Designing a minibinder against an Aha1-like protein from Jiulongibacter sediminis

The target was the Activator of Hsp90 ATPase homologue 1/2-like C-terminal domain-containing protein from Jiulongibacter sediminis.

Target sequence: MSKPLIISRQYKHSPEKIYDAFASAEALGAWWGPAGMGLNVLAHDFTPGGKFHYTMEMGEQISYGIMEFISMKRPTEIQWLNSFADGKGNKIKPPFAAEFPLEIHNTVNLEANKEGTLLTIKGVPYNATEEEIAFFEGMFEGMNQGFSGTFDQLESYLSKL

Starting binder sequence: METEEEKRKRREREETIEKMTDFALKARKKRLKKAGFSDEEADEILKELRKTIYRYVEIFMKG

A model of the two together, with the target as the first chain:
Amino acid sequence: MSKPLIISRQYKHSPEKIYDAFASAEALGAWWGPAGMGLNVLAHDFTPGGKFHYTMEMGEQISYGIMEFISMKRPTEIQWLNSFADGKGNKIKPPFAAEFPLEIHNTVNLEANKEGTLLTIKGVPYNATEEEIAFFEGMFEGMNQGFSGTFDQLESYLSKL
Amino acid sequence: METEEEKRKRREREETIEKMTDFALKARKKRLKKAGFSDEEADEILKELRKTIYRYVEIFMKG
């Protein structure tokens, strides 16, 4: 059994506002990417089984990603399978690590409180081998920093609405 | 321009990329040894791959 990746962030925005930033192609494409750079959105279908397919260009490097949505309950919860992808939407391992799990099951929970909303994301390897689970756990520090930057981008996006 | 807090965060990010790169290279070395490469052969291959893996880890951590 894998240790989950768990990251929480307090926002001063309503759960509905945050939830809707996942639900819109324009919103998700604007904030999900690296700091100061939006993603190119190739597809966005915010329904169970639907996919958010995108690309990022970092200099000469091109990377694709996919969220395959599992379930959503407005305004409190979104679940998806997260994966690297190719340009045709096939899921692939990241180029630097064949040992990384193909898919990570992410759950975002949005809990209203007196300060606004506590966002918690929980990530667990999906159908992963023991070797893939160990590699995932070894990458926690990097994933923590990556999501921290992503959630800073979400705050920037929400503040401009 | 760049504050002391921003400099500290940048250094911490760079240190994390280095750690994750080392972790990924260690995993790659295990695979090379299973494929029959000696320690010395594997280390030579990893020396050539380090910059490329560093860049991919950097991308991974950005999104």

All structures and binding outcomes described here were computed by a model, and none was measured.

Round 1. The edits F23Y + R31K + V57I left predicted binding essentially unchanged from the starting design, which remained the running best. In the binder's first helix, Y23 lay against target F135, G138 and M139 as phenylalanine had, and K31 kept the salt bridge to target E99. In the second helix, I57 still rested on target F96. Each edit preserved the character of its side chain, which probably explains the tolerance.

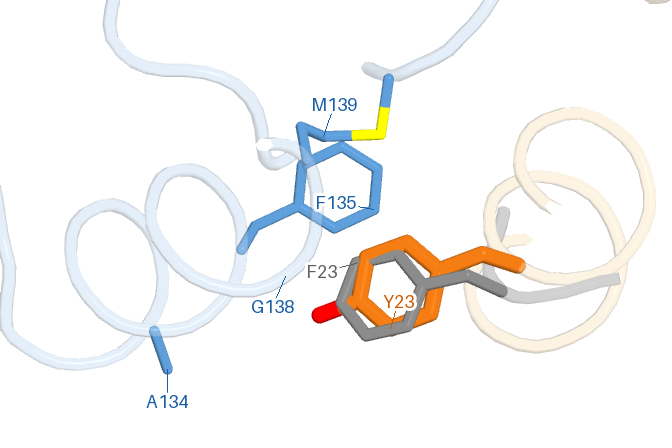
F23Y is shown with target A134, F135, G138 and M139, with the old side chain in gray, the new one in orange and the target's residues in blue. Each close-up shows one of several predicted models, with close polar atoms joined by dashes; the description keeps to bonds found in a majority of the models.

Round 2. With E12D + R31L + Y56W, predicted binding was again about the same, and the edits were not kept. Binder position 12 only grazed target Q145 in either form. L31 still touched target E99 but could not form a salt bridge. In the second helix, W56 gave up tyrosine's hydrogen bond to target Q61, while retaining contact with Q61, P95 and F96 and reaching target S63. The lost polar interactions were either minor or offset by gains.

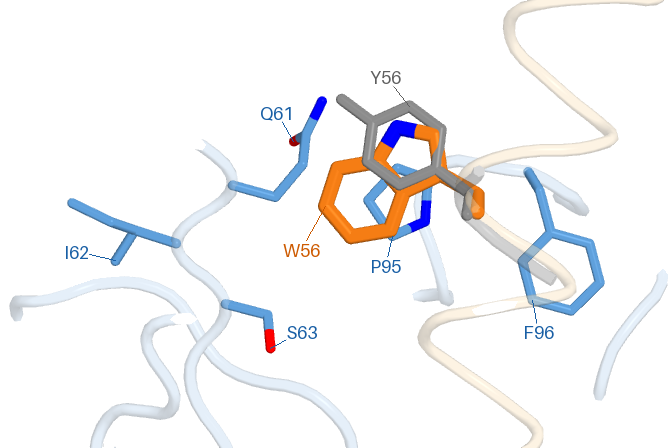
Y56W is shown with target Q61, I62, S63, P95 and F96.

Round 3. Predicted affinity fell with E12Y + A24F, so the starting design stood. The model could not place this binder with confidence. Of the two first-helix residues replaced, E12 had been peripheral, whereas A24 had sat directly against target F135. A phenyl ring may not fit where a methyl group did, although the paired edits left the cause uncertain.

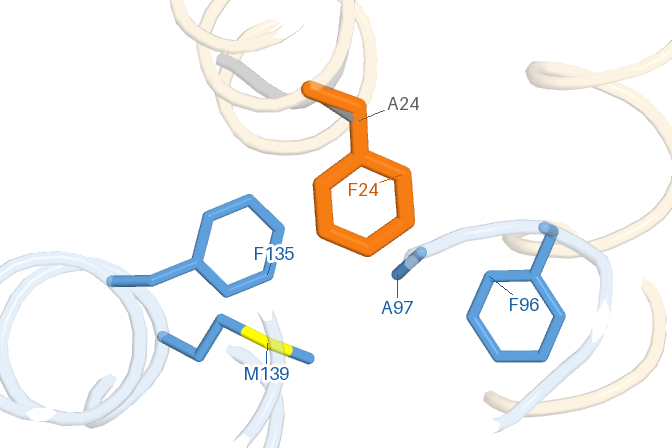
A24F is shown with target F96, A97, F135 and M139.

Round 4. The single edit K62G improved predicted binding and became the running best. In the binder's C-terminal loop, lysine had leaned on target P34 and M58, while glycine only brushed P34. The gain therefore came with less contact at this position. Glycine may have let the tail adopt a better backbone shape, or removed a charge poorly suited to nonpolar neighbors.

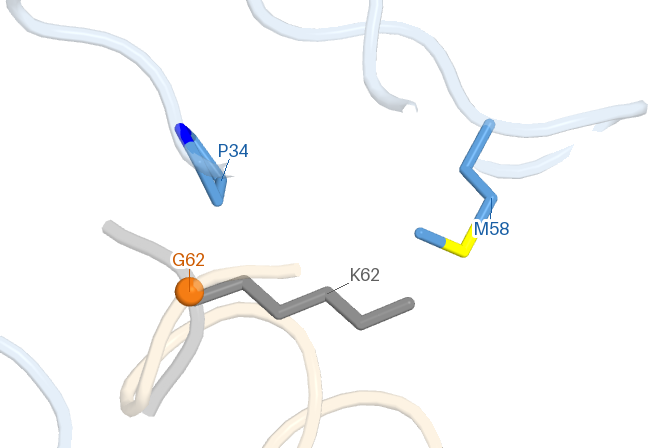
K62G is shown with target P34 and M58.

Round 5. K26A + G62F reduced predicted binding and were discarded. Binder position 26, in the first helix, had no lasting contact with the target before or after. F62 merely skimmed target P34 and A35, so its ring found little to cover. It may have cost the loop its flexibility for little return, though an indirect effect of K26A could not be excluded.

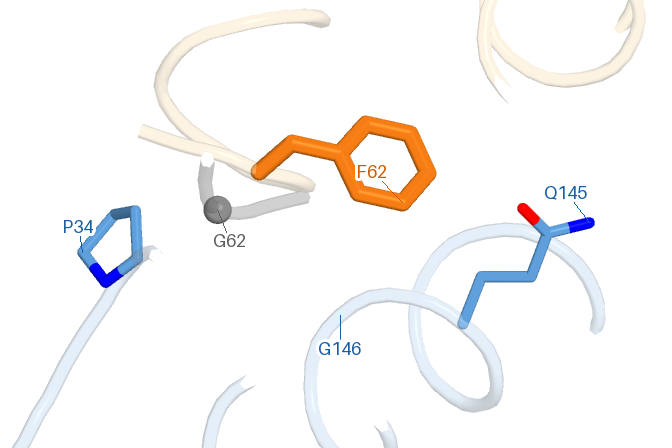
G62F is shown with target P34, Q145 and G146.

Round 6. Predicted affinity fell sharply with F23K + M61I, and neither edit was kept. No reliable bound arrangement emerged. Binder F23 had covered the nonpolar helical surface formed by target F135, G138 and M139, and binder M61, in the tail, had lain against target G142 and Q145. Burying a charged lysine on that surface would be costly, but the branched isoleucine might also have fitted poorly.

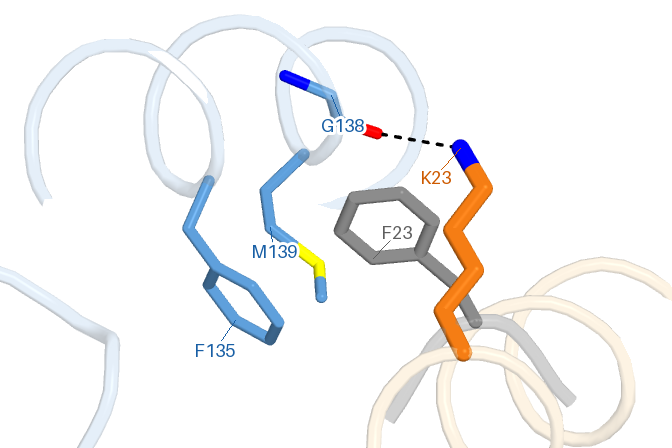
F23K is shown with target F135, G138 and M139.

Round 7. The combination F23Y + Y56R + I59L reduced predicted binding, leaving the running best in place. Y23 kept the ring's contacts and added a hydrogen bond to the backbone of target A134. R56 lost target Q61 but stayed on P95 and F96, hydrogen-bonding to the P95 backbone. Near the end of the second helix, L59 touched target M56 and M58 in addition to target S63. These mostly richer contacts did not explain the decline.

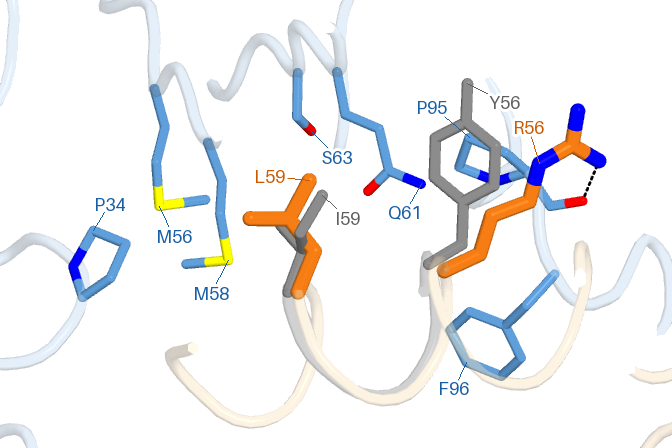
I59L and Y56R are shown with target P34, M56, M58, Q61, S63, P95 and F96.

Round 8. I53V alone lowered predicted affinity and was dropped. Both side chains reached from the binder's second helix to target F96, but valine is shorter by one carbon and probably filled the space less well. Nearby, binder R55 lost its packing against target Q61, suggesting a small shift in how the helix sat.

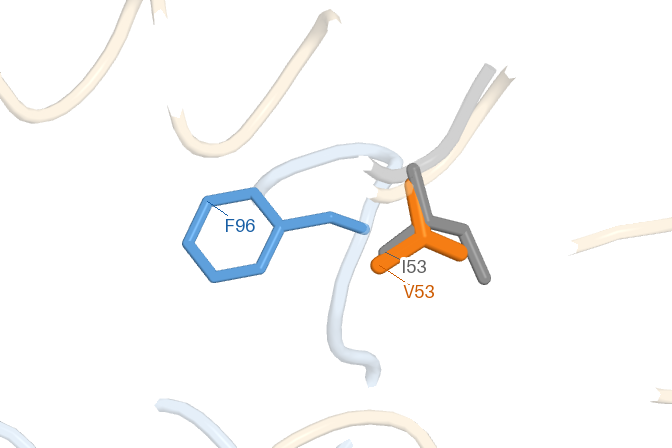
I53V is shown with target F96.

Round 9. Predicted binding was reduced by F23L + I53Y + Y56K, which were not carried forward. L23 still met target F135, G138 and M139, and Y53 still met target F96. K56 retained F96 but lost P95 and both the packing and the hydrogen bond at target Q61. That was the most visible loss, yet leucine and tyrosine could have fitted their unchanged partners less closely, so no single edit could be blamed.

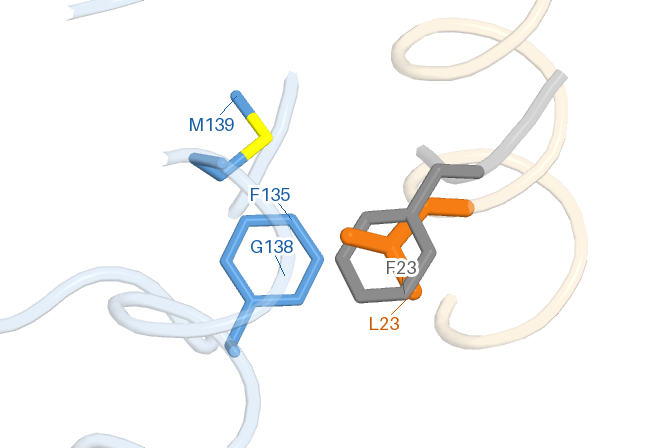
F23L is shown with target F135, G138 and M139.

Round 10. A24E + Y56K caused a large fall in predicted affinity and were set aside. The binder's position on the target became uncertain. A24 had lightly touched target F96 and F135, and a glutamate there would bring both bulk and charge between aromatic rings. Since a binder carrying K56 had still docked in round 9, A24E was the likelier cause.

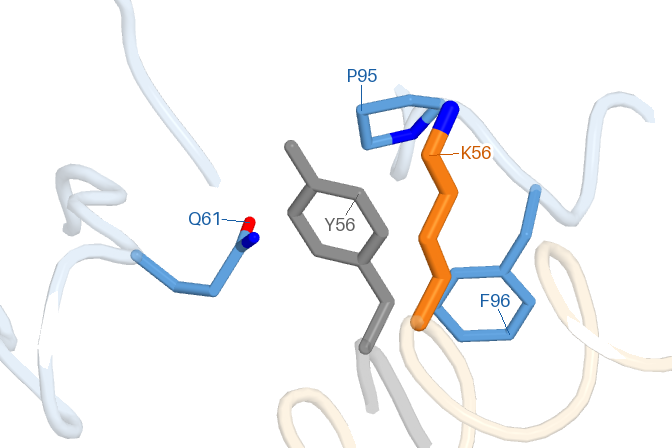
Y56K is shown with target Q61, P95 and F96.

Round 11. With I59Y alone, predicted binding was greatly reduced, and the running best stayed as it was. Isoleucine had rested on target S63. Tyrosine instead lay against target M58 and hydrogen-bonded to its backbone, while binder R31 gained a salt bridge to target E131. The contacts did not account for so large a loss, though a broad, rigid ring may sit awkwardly against these target strands.

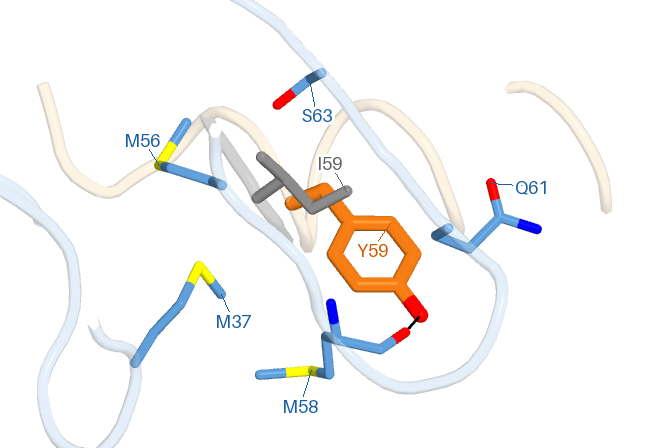
I59Y is shown with target M37, M56, M58, Q61 and S63.

Round 12. Predicted affinity fell steeply with K19R + F23N + G63K, and the edits were discarded. The model gave no dependable placement. Binder K19, in the first helix, had formed a salt bridge with target E141, which arginine could in principle preserve, and the terminal G63 had only grazed target P34. The strongest suspect was F23N, which put a small polar group where a ring had covered target F135, G138 and M139.

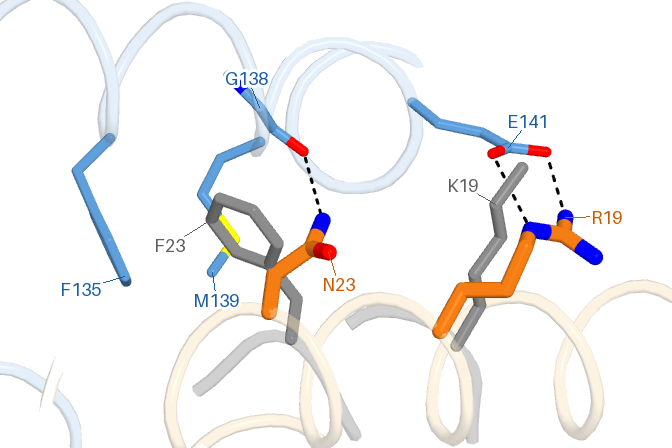
F23N and K19R are shown with target F135, G138, M139 and E141.

Round 13. F23Y + E58A improved predicted binding and joined K62G in the running best. Y23 preserved the aromatic packing and again hydrogen-bonded to the backbone of target A134. In the second helix, E58 had made no persistent contact, whereas A58 settled against target M58, plausibly a better neighbor for a methyl group than for a carboxylate. F23Y had appeared in rounds 1 and 7 without a net gain, which hinted at a role for E58A, but neither edit was tested alone.

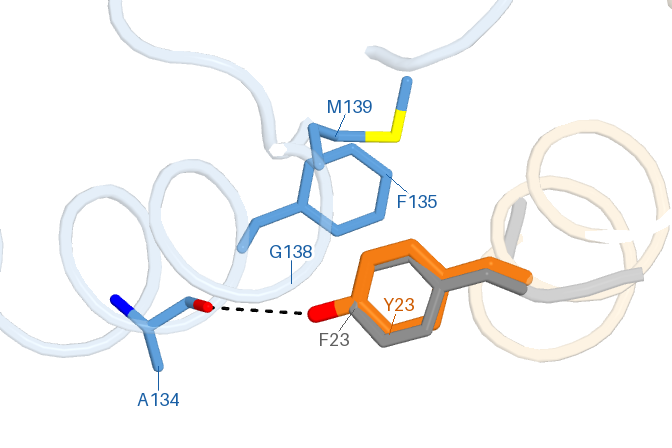
F23Y is shown with target A134, F135, G138 and M139.

Round 14. Predicted affinity rose with R55L + I59R + G63S, and all were carried forward. L55, in the second helix, gave up arginine's hydrogen bond to target Q61 but packed against both Q61 and M58. Binder I59 had by now been touching target M56, M58 and Q61. R59 kept these, reached target M37 and S63, and hydrogen-bonded to the backbones of target M56, M58 and Q61 and to the Q61 side chain. Arginine's flexible stem and hydrogen-donating tip seemed well suited to methionines flanked by exposed backbone.

At the terminus, binder S63 replaced glycine's glancing contacts with packing on target P34 and M56, and its backbone hydrogen-bonded to target N82. Elsewhere, binder K9 formed a salt bridge with target D152, binder R13 a hydrogen bond to target Q145, and the binder's G62 backbone one to target T150. Y23 lost its bond to target A134, and binder A27 left target E99. The credit belonged to the edits as a set.

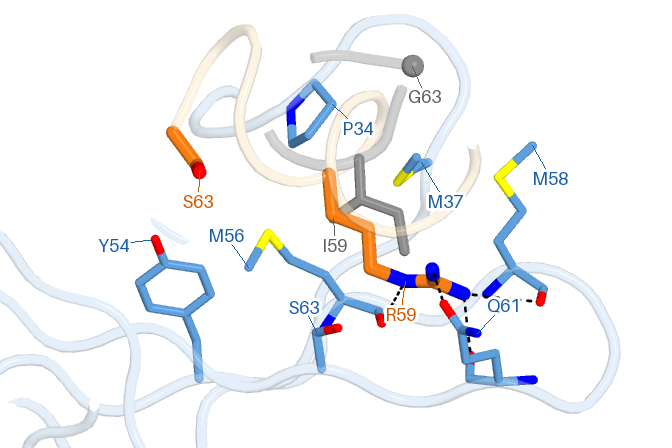
I59R and G63S are shown with target P34, M37, Y54, M56, M58, Q61 and S63.

Round 15. Y56D left predicted binding about unchanged and was not adopted. Aspartate lost contact with target Q61 but remained against P95 and F96, and binder A24 gained packing on F96. Tyrosine had already lacked its hydrogen bond to Q61 in this running best. The ring thus appeared dispensable here, a caution against blaming its loss for the declines in rounds 7, 9 and 10.

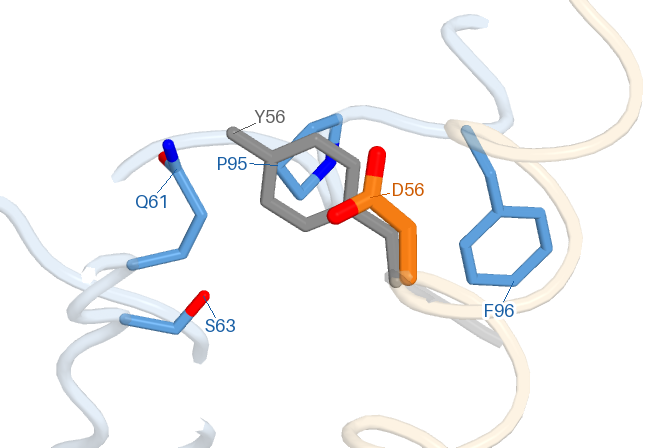
Y56D is shown with target Q61, S63, P95 and F96.

Round 16. The single edit Y23D reduced predicted binding drastically and was rejected. With the ring removed from target F135, G138 and M139, the model no longer found a convincing complex. A short, charged side chain probably could neither cover this surface nor tolerate burial against it. The result isolated the sensitivity at binder position 23 that rounds 6 and 12 had suggested.

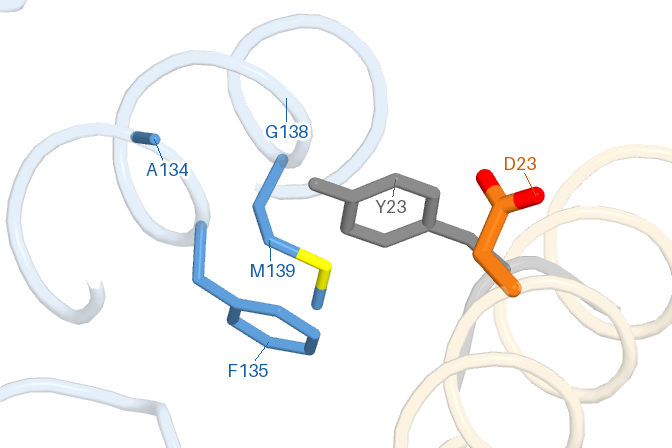
Y23D is shown with target A134, F135, G138 and M139.

Round 17. A24L + T52Q + M61L brought a large fall in predicted affinity, and the running best was retained. L24 pressed on target F96, A97, F135 and M139, where alanine had made only light contact. Q52, in the second helix, traded a faint touch on target Q61 for packing on F96, and L61 kept target G142 but lost Q145. Binder R13 also lost its hydrogen bond to target Q145, T16 shifted from target E141 toward G142, and V57 left target F96. Extra bulk at position 24 may have pushed the interface out of register, although the other edits could have contributed.

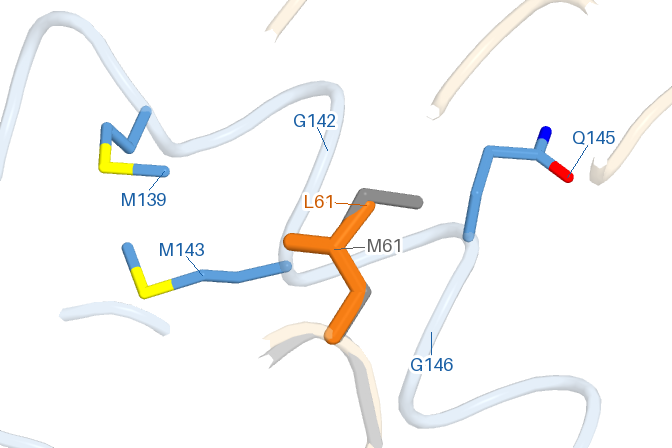
M61L is shown with target M139, G142, M143, Q145 and G146.

The best design overall came from round 14 and carried F23Y + R55L + E58A + I59R + K62G + G63S. Its predicted binding was greatly improved over the start, and its interface was modelled with confidence.

Final binder sequence: METEEEKRKRREREETIEKMTDYALKARKKRLKKAGFSDEEADEILKELRKTIYLYVARFMGS

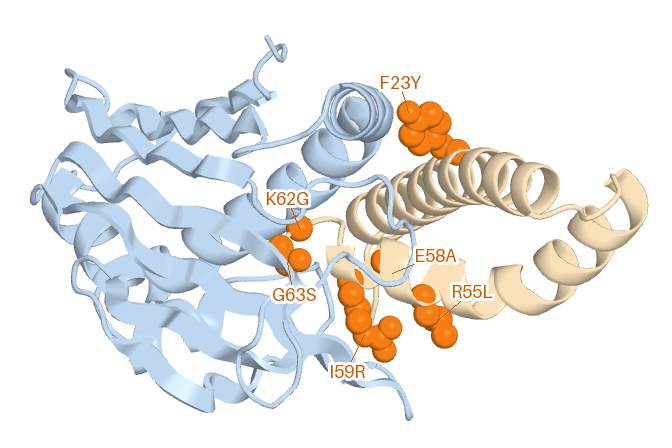
The whole final complex is shown with the target in pale blue, the binder in pale orange and the side chains that differ from the start as orange spheres.

The predictions favored a nonpolar core on this target. Binder position 23 was best served by phenylalanine or tyrosine over target F135, G138 and M139, with binder M20 alongside. Binder I53 and V57 met target F96, and isoleucine was preferred to valine at 53. Binder F60, never edited, lay among target F84, F96, F100, M139 and M143. Position 56 was permissive, accepting even aspartate.

Along the target's strands, the favored combination was leucine at binder position 55, alanine at 58 and arginine at 59, the last bonding to exposed target backbone. The preferred tail kept M61 and ended in glycine and serine. Around the edge, binder K9, K19 and R31 paired with target D152, E141 and E99, although the bridge from R31 appeared replaceable.

The predictions argued against a charged or small polar residue at binder position 23 and against tyrosine at 59. Less directly, because those edits came in combinations, they also disfavored enlarging A24, replacing M61 with a branched side chain, or putting a ring at 62.